Editing a minibinder against a Bacteroidota SRPBCC family protein

The target is an SRPBCC family protein from Bacteroidota.

Target sequence: MNHAVIHITWIMLILAGCEHPSADQKKITTGTMTYPVKNISVSINRPADEVYQFASRAENFPKWVAFVRSISKQGDLWIGKTDQGDIQIKWPAPNAFGILDHEVTLANGQTVNNPMRVIANNKGCEFVFTLFWMPGRTQAEFEEDAKLVAADLQTLKETMERSE

Starting binder: MLKFSYFGDPEARRAELRKLMERALSIPADTPEGRKEFKQDGERVLRLIRAMGDEELYEEFKRLVEEKEEEIRKKQ

The two are predicted to dock like this:
């Protein structure tokens, strides 16, 4: 009971940002077809296919994504247990393009598309996450989200580069 | 967007982070599985605190984790 209340509160705080858009967000949504964006990336000194193989296994999410405490497969979906309740993850099919774009359904039913991928760069790779500034988020909230994404990417880099 | 965000209220953010710290410290560590779970969750919560820029809370939790790790070593 209390966990469900806490869960709803966190999700509603994310959604409550829509109630009072910042002046910057109002300006952005007028006359354009795009939201502002940050492409957040990290360079990894490991081959792109090795990084892709690790990151493409959803079972590895808890090893580098701090928001996900554990993960399990349920039918065709993955269920992530988080500090804010369960999420559903629609994971992309294996592919030769390094694409890890995935869709997350939050406990409140809202879906979020997370473009993510591995790009070869010489003998290493770039790991890229595209973060959109969605309506209803203040600049401070968007920047915090970006810091959390950057921290997770840094953890992935350190995990992949660690000597055996 | 794989993660939650702490909107606009530093005190609420710190209170939520403290709940995560307390849960991690309460993980039973009398089995190998419990010790692994404690280590993994402790490291995860440290990363969350650091990403939020709360260096004071980070150092507090790091000390508490180190204290529990020392207690675990003494019992083994």
């Amino acid at each position: 009971m209390n966990h469900a209340v806490i869960h709803i509160t966190w999700i509603m705080l994310i959604l409550a940002g829509c109630e009072h858009p910042s002046a910057d967000q109002k300006k952005i949504t007028t006359g354009t077809m795009t939201y502002p964006v940050k492409n957040i990336s990290v360079s990894i000194n490991r081959p792109a296919d090795e990084v892709y193989q690790f990151a493409s296994r959803a079972e590895n999410f808890p090893k580098w994504v701090a928001f996900v405490r554990s993960i399990s497969k349920q039918g065709d979906l993955w269920i992530g247990k988080t500090d804010q309740g369960d999420i559903q993850i629609k994971w992309p099919a294996p592919n030769a393009f390094g694409i890890l774009d995935h869709e997350v359904t939050l406990a409140n039913g809202q879906t979020v598309n997370n473009p993510m991928r591995v790009i070869a760069n010489n003998k290493g790779c770039e790991f890229v996450f595209t973060l959109f500034w969605m309506p209803g988020r203040t600049q401070a909230e968007f920047e915090e989200d970006a810091k959390l994404v950057a921290a997770d990417l840094q953890t992935l880099k350190e995990t992949m580069e660690r000597s055996e | 967007m794989l993660k939650f965000s702490y909107f606009g209220d530093p005190e609420a953010r710190r209170a939520e982070l403290r709940k995560l710290m307390e849960r991690a410290l309460s993980i039973p560590a009398d089995t190998p599985e419990g010790r692994k779970e404690f280590k993994q969750d402790g490291e995860r919560v440290l990363r969350l605190i650091r990403a939020m820029g709360d260096e004071e809370l980070y150092e507090e939790f790091k000390r508490l984790v180190e204290e529990k790790e020392e207690e675990i070593r003494k019992k083994q």

All structures and binding outcomes here are computed, and none has been measured.

The first variant changes the binder by L2M and R47F. L2, in the N-terminal loop, grazes target F67, V104 and N114, while R47, in helix 2, rests on target T155. Predicted affinity drops sharply. The model finds no reliable pose, so contacts cannot say which edit is responsible.

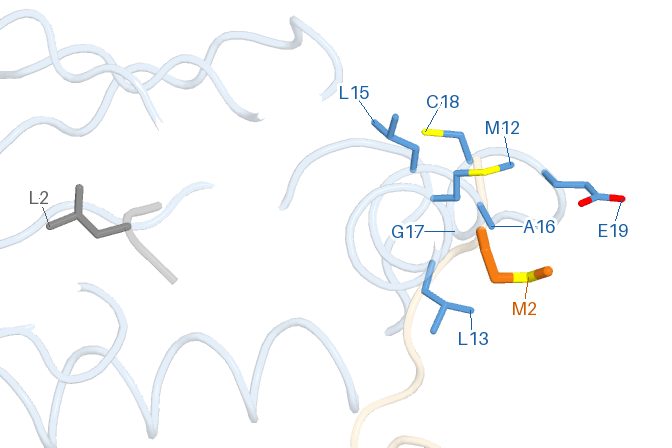
L2M overlaid on the earlier pose near target M12, L13 and L15, with the old side chain gray, the new one orange and target residues blue. Throughout, dashed lines are the polar contacts of just the one model drawn; a bond that most other predictions lack is treated as absent in the text.

Next come F7I and L20G. Loop residue F7 lies against target L13 and E141, and L20, in helix 1, against target D83. The pair appears to have little effect on predicted binding. The binder shifts, I7 just brushes target E141 and G20 has no lasting contact, suggesting neither large side chain is essential.

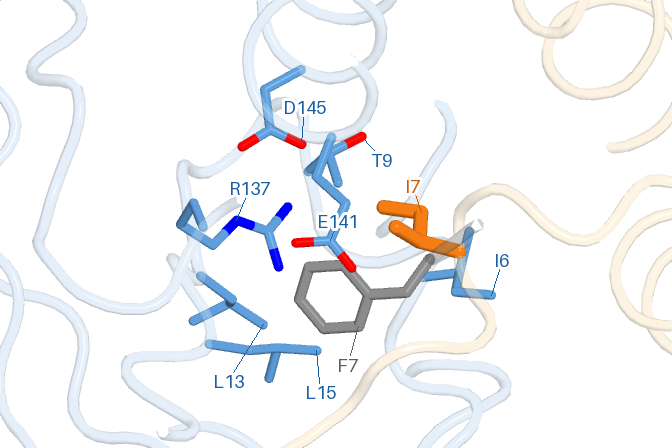
F7I with target L13, R137, E141 and D145.

R44V replaces a helix 2 arginine that hydrogen bonds to the backbone of target A66, packs against A66 and R69, and forms a salt bridge with D83. Carrying it, the binder is predicted to bind far worse than the starting design. No dependable pose emerges, but a short, uncharged valine presumably cannot supply those polar contacts.

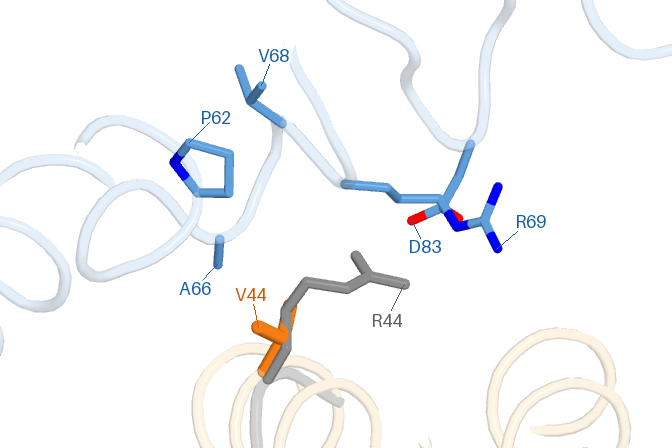
R44V overlaid on the earlier pose, with target A66, R69 and D83.

F4R and S5A alter the loop, where F4 sits on target F67 and Q84, and S5 skims target R137, E141, E144 and D145. Afterward, the binder is expected to bind about as before. The pose moves and neither new residue holds a contact, so the originals probably contribute little here.

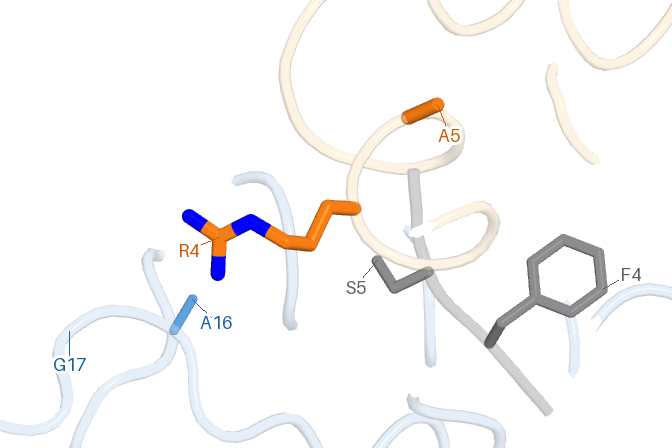
F4R and S5A near target A16 and G17, with the old binder overlaid on the new pose.

Now take F7Y, E16Q and K19M. F7 contacts target L13 and E141, while E16 and K19, in helix 1, have no steady partner. Predicted affinity goes down. Without a trustworthy pose, the loss cannot be traced to any one edit.

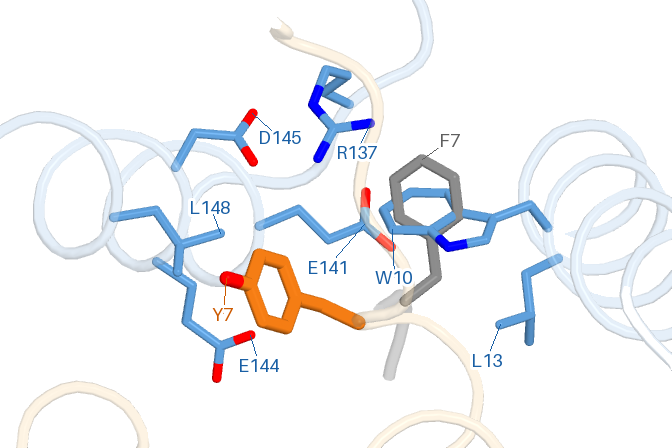
F7Y with target L13, E141, E144 and D145.

L20A trims the leucine lying against target D83. It appears to improve binding in the model and becomes the best design so far. A20 only brushes D83, but the binder resettles, with S5 hydrogen bonding to target Q84 and the G8 backbone to target E144. Less bulk may permit this seating, although glycine, tried alongside F7I, brought no gain.

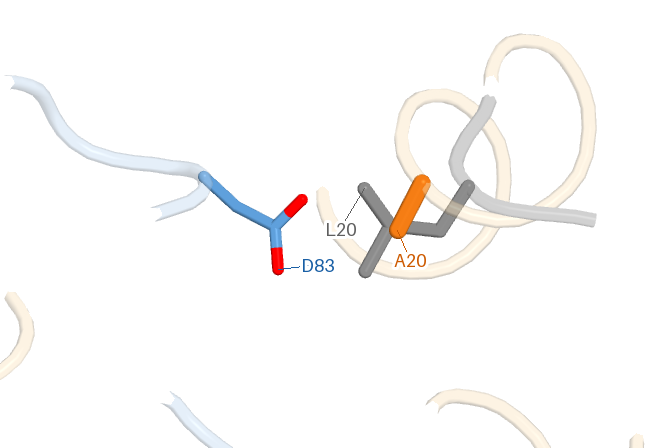
L20A beside target D83.

R13K and R23Q change helix 1. R13 forms a salt bridge with target E144, and R23 forms one with target D83 while leaning on the like-charged R69. With both edits, predicted binding is weaker than in the best design so far. K13 keeps its bridge, whereas Q23 retains only the packing on R69. The pose shifts and the newly gained loop hydrogen bonds vanish. Losing the D83 bridge is a plausible cause, but is not tested separately.

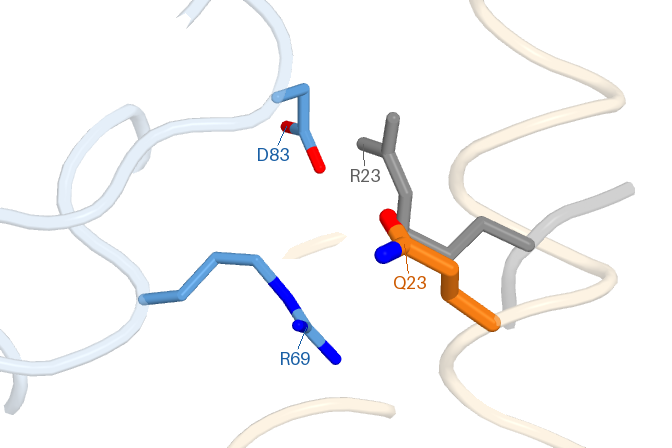
R23Q with target R69 and D83.

M52K puts a charge at a helix 2 position that packs against target L148. After this edit, the binder is predicted to bind more loosely. K52 touches target I6 and L148, but the binder moves and loses its loop contacts with target Q84 and E144. A charged tip may be a poor match for this hydrophobic spot.

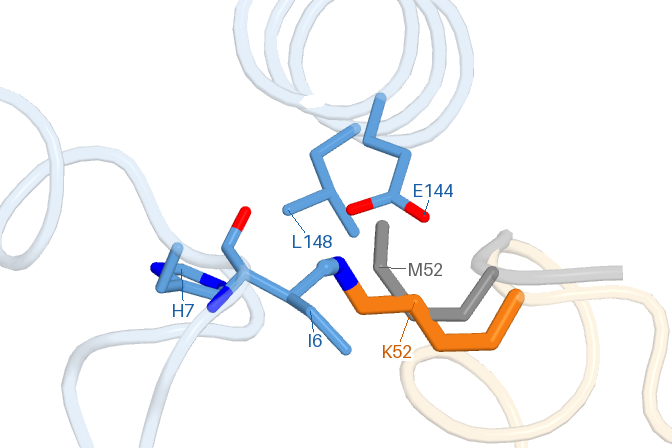
M52K with target I6, E144 and L148.

Back in the loop, consider K3Q and F7S. In the best design so far, K3 is near the positive target R137, and F7 lies against the acidic target E141, E144 and D145. Predicted affinity goes up, and both edits are kept. In a shifted pose, Q3 packs on target V112 and L131, while S7 has no stable contact. The S5 backbone now hydrogen bonds to target Q84 and Y6 to target D83, as the earlier loop hydrogen bonds go. Relieving charge repulsion and removing a ring from among acids could both help.

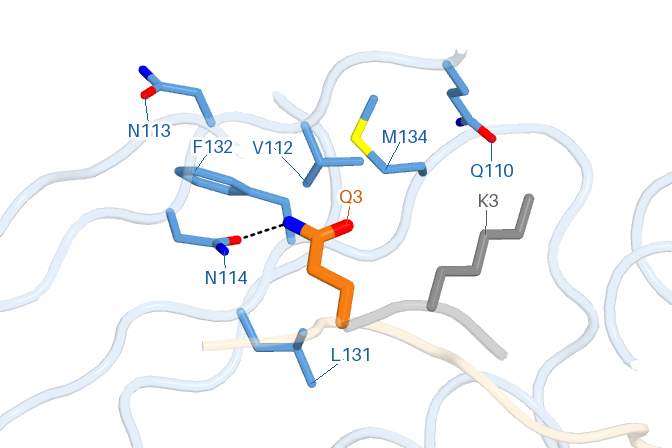
K3Q with target V112, N114 and L131.

Q3G, S7F and L48V follow. Q3 rests on target V112 and L131, S7 has no regular partner, and L48, in helix 2, packs on target A66. Together they appear to impair predicted binding. G3 makes a backbone hydrogen bond to target R137, but F7 and V48 touch the target only lightly. Despite gains at target E144, the S5 bond to Q84 and packing on target F67 and R69 are lost, which may explain the decline.

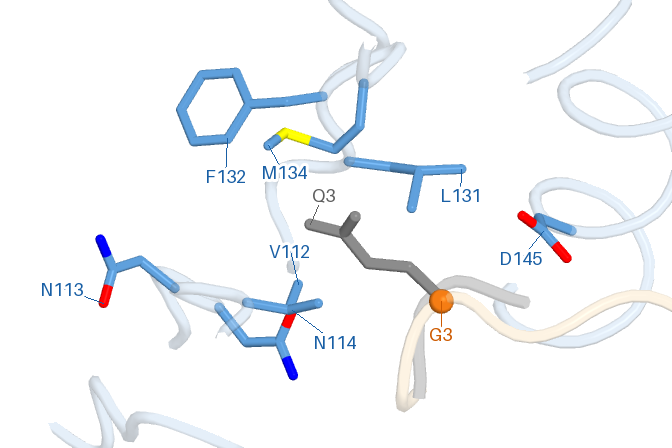
Q3G with target V112, L131 and D145.

M52L revisits the methionine on target L148. Carrying it, the binder is essentially unchanged in predicted binding, so the edit is set aside. L52 packs on target L148 and E144, and R13 bridges to E144, while M1 leaves target M116. Given the lysine result, staying hydrophobic seems to matter more than exact shape.

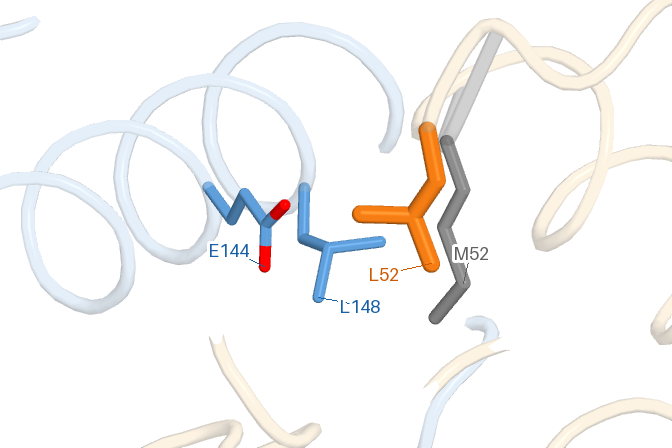
M52L with target E144 and L148.

M1H, L2M and F4T rework the N-terminus. M1 packs among target W64, V65, M116, F129 and D152, with a backbone hydrogen bond to N114. L2 touches target F67, and F4 target L106 and R137. After these edits, the binder is expected to bind much as before. H1 hydrogen bonds to target D152, M2 reaches a hydrophobic patch around target F67 and I87, and T4 hydrogen bonds to target D145 and, through its backbone, R137. These contacts may simply substitute for the old ones.

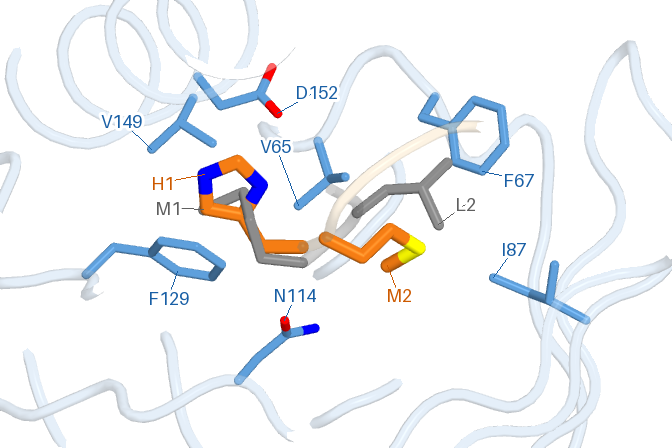
M1H and L2M with target F67, I87, F129 and D152.

R23E reverses the charge beside target R69 and D83, and L48T puts a smaller, polar residue against target A66. Predicted affinity falls. E23 bridges to R69 but now faces a like charge in D83, and T48 makes only glancing contact with target A66 and L148. Either the charge swap or the thinner packing could be the cause.

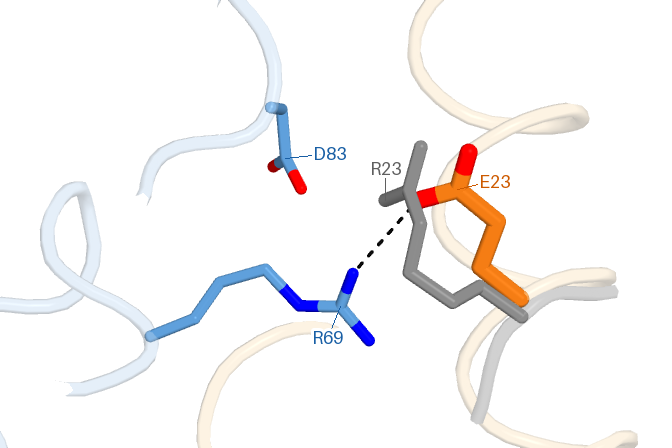
R23E with target R69 and D83.

R44K keeps the positive charge at the position engaging target A66, R69 and D83. It appears to weaken binding in the model. K44 hydrogen bonds to the backbone of target P62 and V68 and still touches A66, but the D83 salt bridge goes, as do the S5 and Y6 hydrogen bonds. Together with R44V, this suggests that arginine's reach and forked head matter beyond its charge.

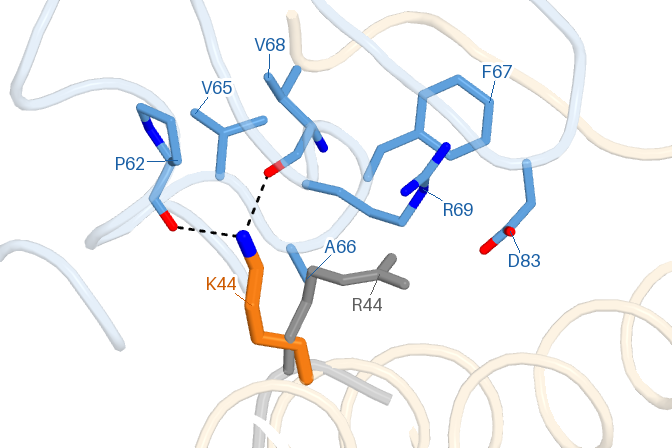
R44K with target P62, A66, V68 and D83.

S5A and Y6F each remove a loop hydroxyl. Both original residues pack on target F67, with the S5 backbone bonded to target Q84 and Y6 to target D83. With these edits, predicted binding is level with the best design so far, which stays in place. A5 and F6 merely skim the region around target R137. The contacts do not explain why the lost bonds cost so little.

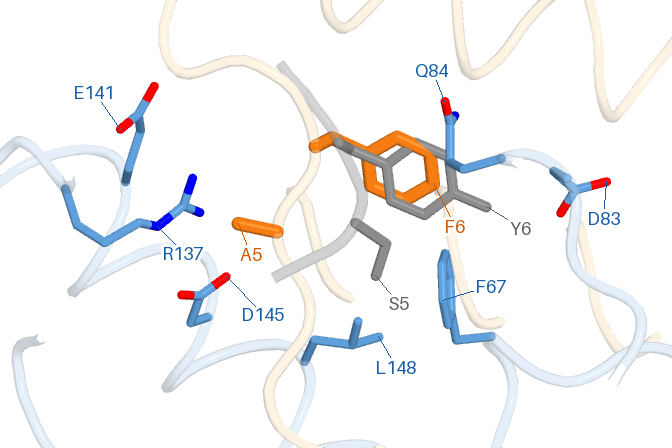
Y6F and S5A with target F67, D83, Q84 and R137.

G8V and R13Q change a loop glycine that grazes target E141 and an arginine now only lightly touching target E144. Afterward, the binder is predicted to bind tighter, and both edits carry forward. V8 packs against target A140, E141 and E144, Q13 hydrogen bonds to E144, and Y6 adds packing on target D83. Closer contact along this target helix probably helps, though neither edit is tested alone.

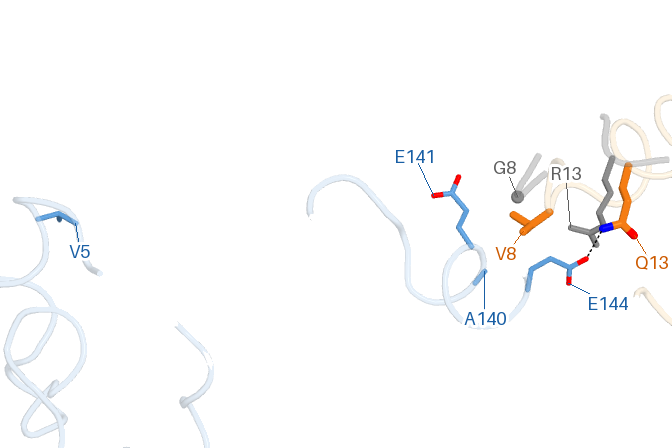
G8V and R13Q with target A140, E141 and E144.

L2M, F4A and M52L are then combined. L2 packs on target F67, I87, V104 and L106. F4 lies against target L106, Q110, V112, M134 and R137, with a backbone bond to D145, and M52 sits on target L148. Predicted affinity rises, and all three are kept. The pose shifts, leaving M2 in faint contact, the A4 backbone bonded to target R137 and D145, and L52 on target E144 and L148. Much packing is lost, so the contacts do not readily explain the gain. M52L alone was neutral earlier, hinting that the loop edits contribute.

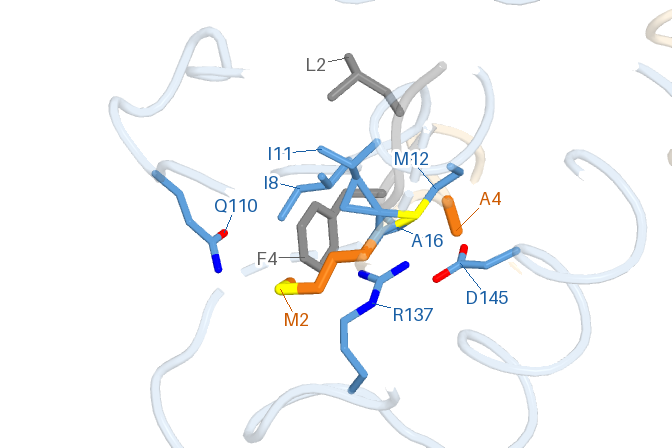
L2M and F4A with target Q110, R137 and D145, with the old binder overlaid on the new pose.

This variant is the best overall, with a confidently modelled interface and far better predicted binding than the start. It carries L2M, K3Q, F4A, F7S, G8V, R13Q, L20A and M52L.

Final binder: MMQASYSVDPEAQRAELRKAMERALSIPADTPEGRKEFKQDGERVLRLIRALGDEELYEEFKRLVEEKEEEIRKKQ

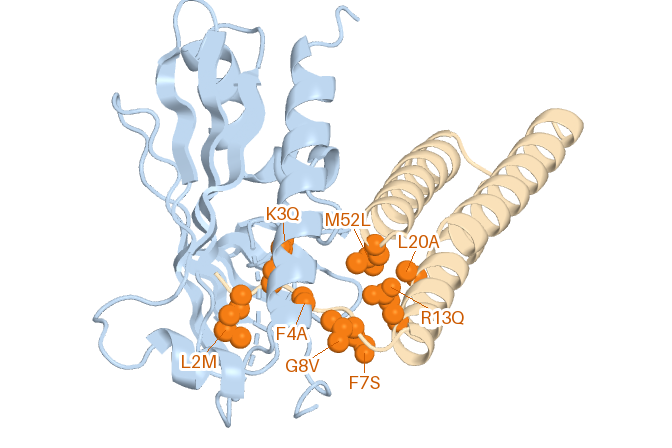
The final complex, with the target pale blue, the binder pale orange and side chains that differ from the start as orange spheres.

For this target, the predictions most clearly favor arginine at binder position 44, engaging target A66, R69 and D83. Around it, the final model has binder D41 bridging to target R69, R23 packing on R69 and R47 resting on target T155. They also favor a hydrophobic residue at binder position 52 against target L148 and alanine at 20. With less certainty, since these edits came in groups, they favor valine at 8 and glutamine at 13 against target E144, a neutral residue at 3 and small residues at 4 and 7. The binder's loop hydrogen bonds to target D83, Q84, R137 and D145, but tolerates considerable change.

The predictions argue against valine or lysine at binder position 44 and lysine at 52. Replacing R23, shrinking L48 and introducing R47F also look risky, though each was tried only alongside other edits.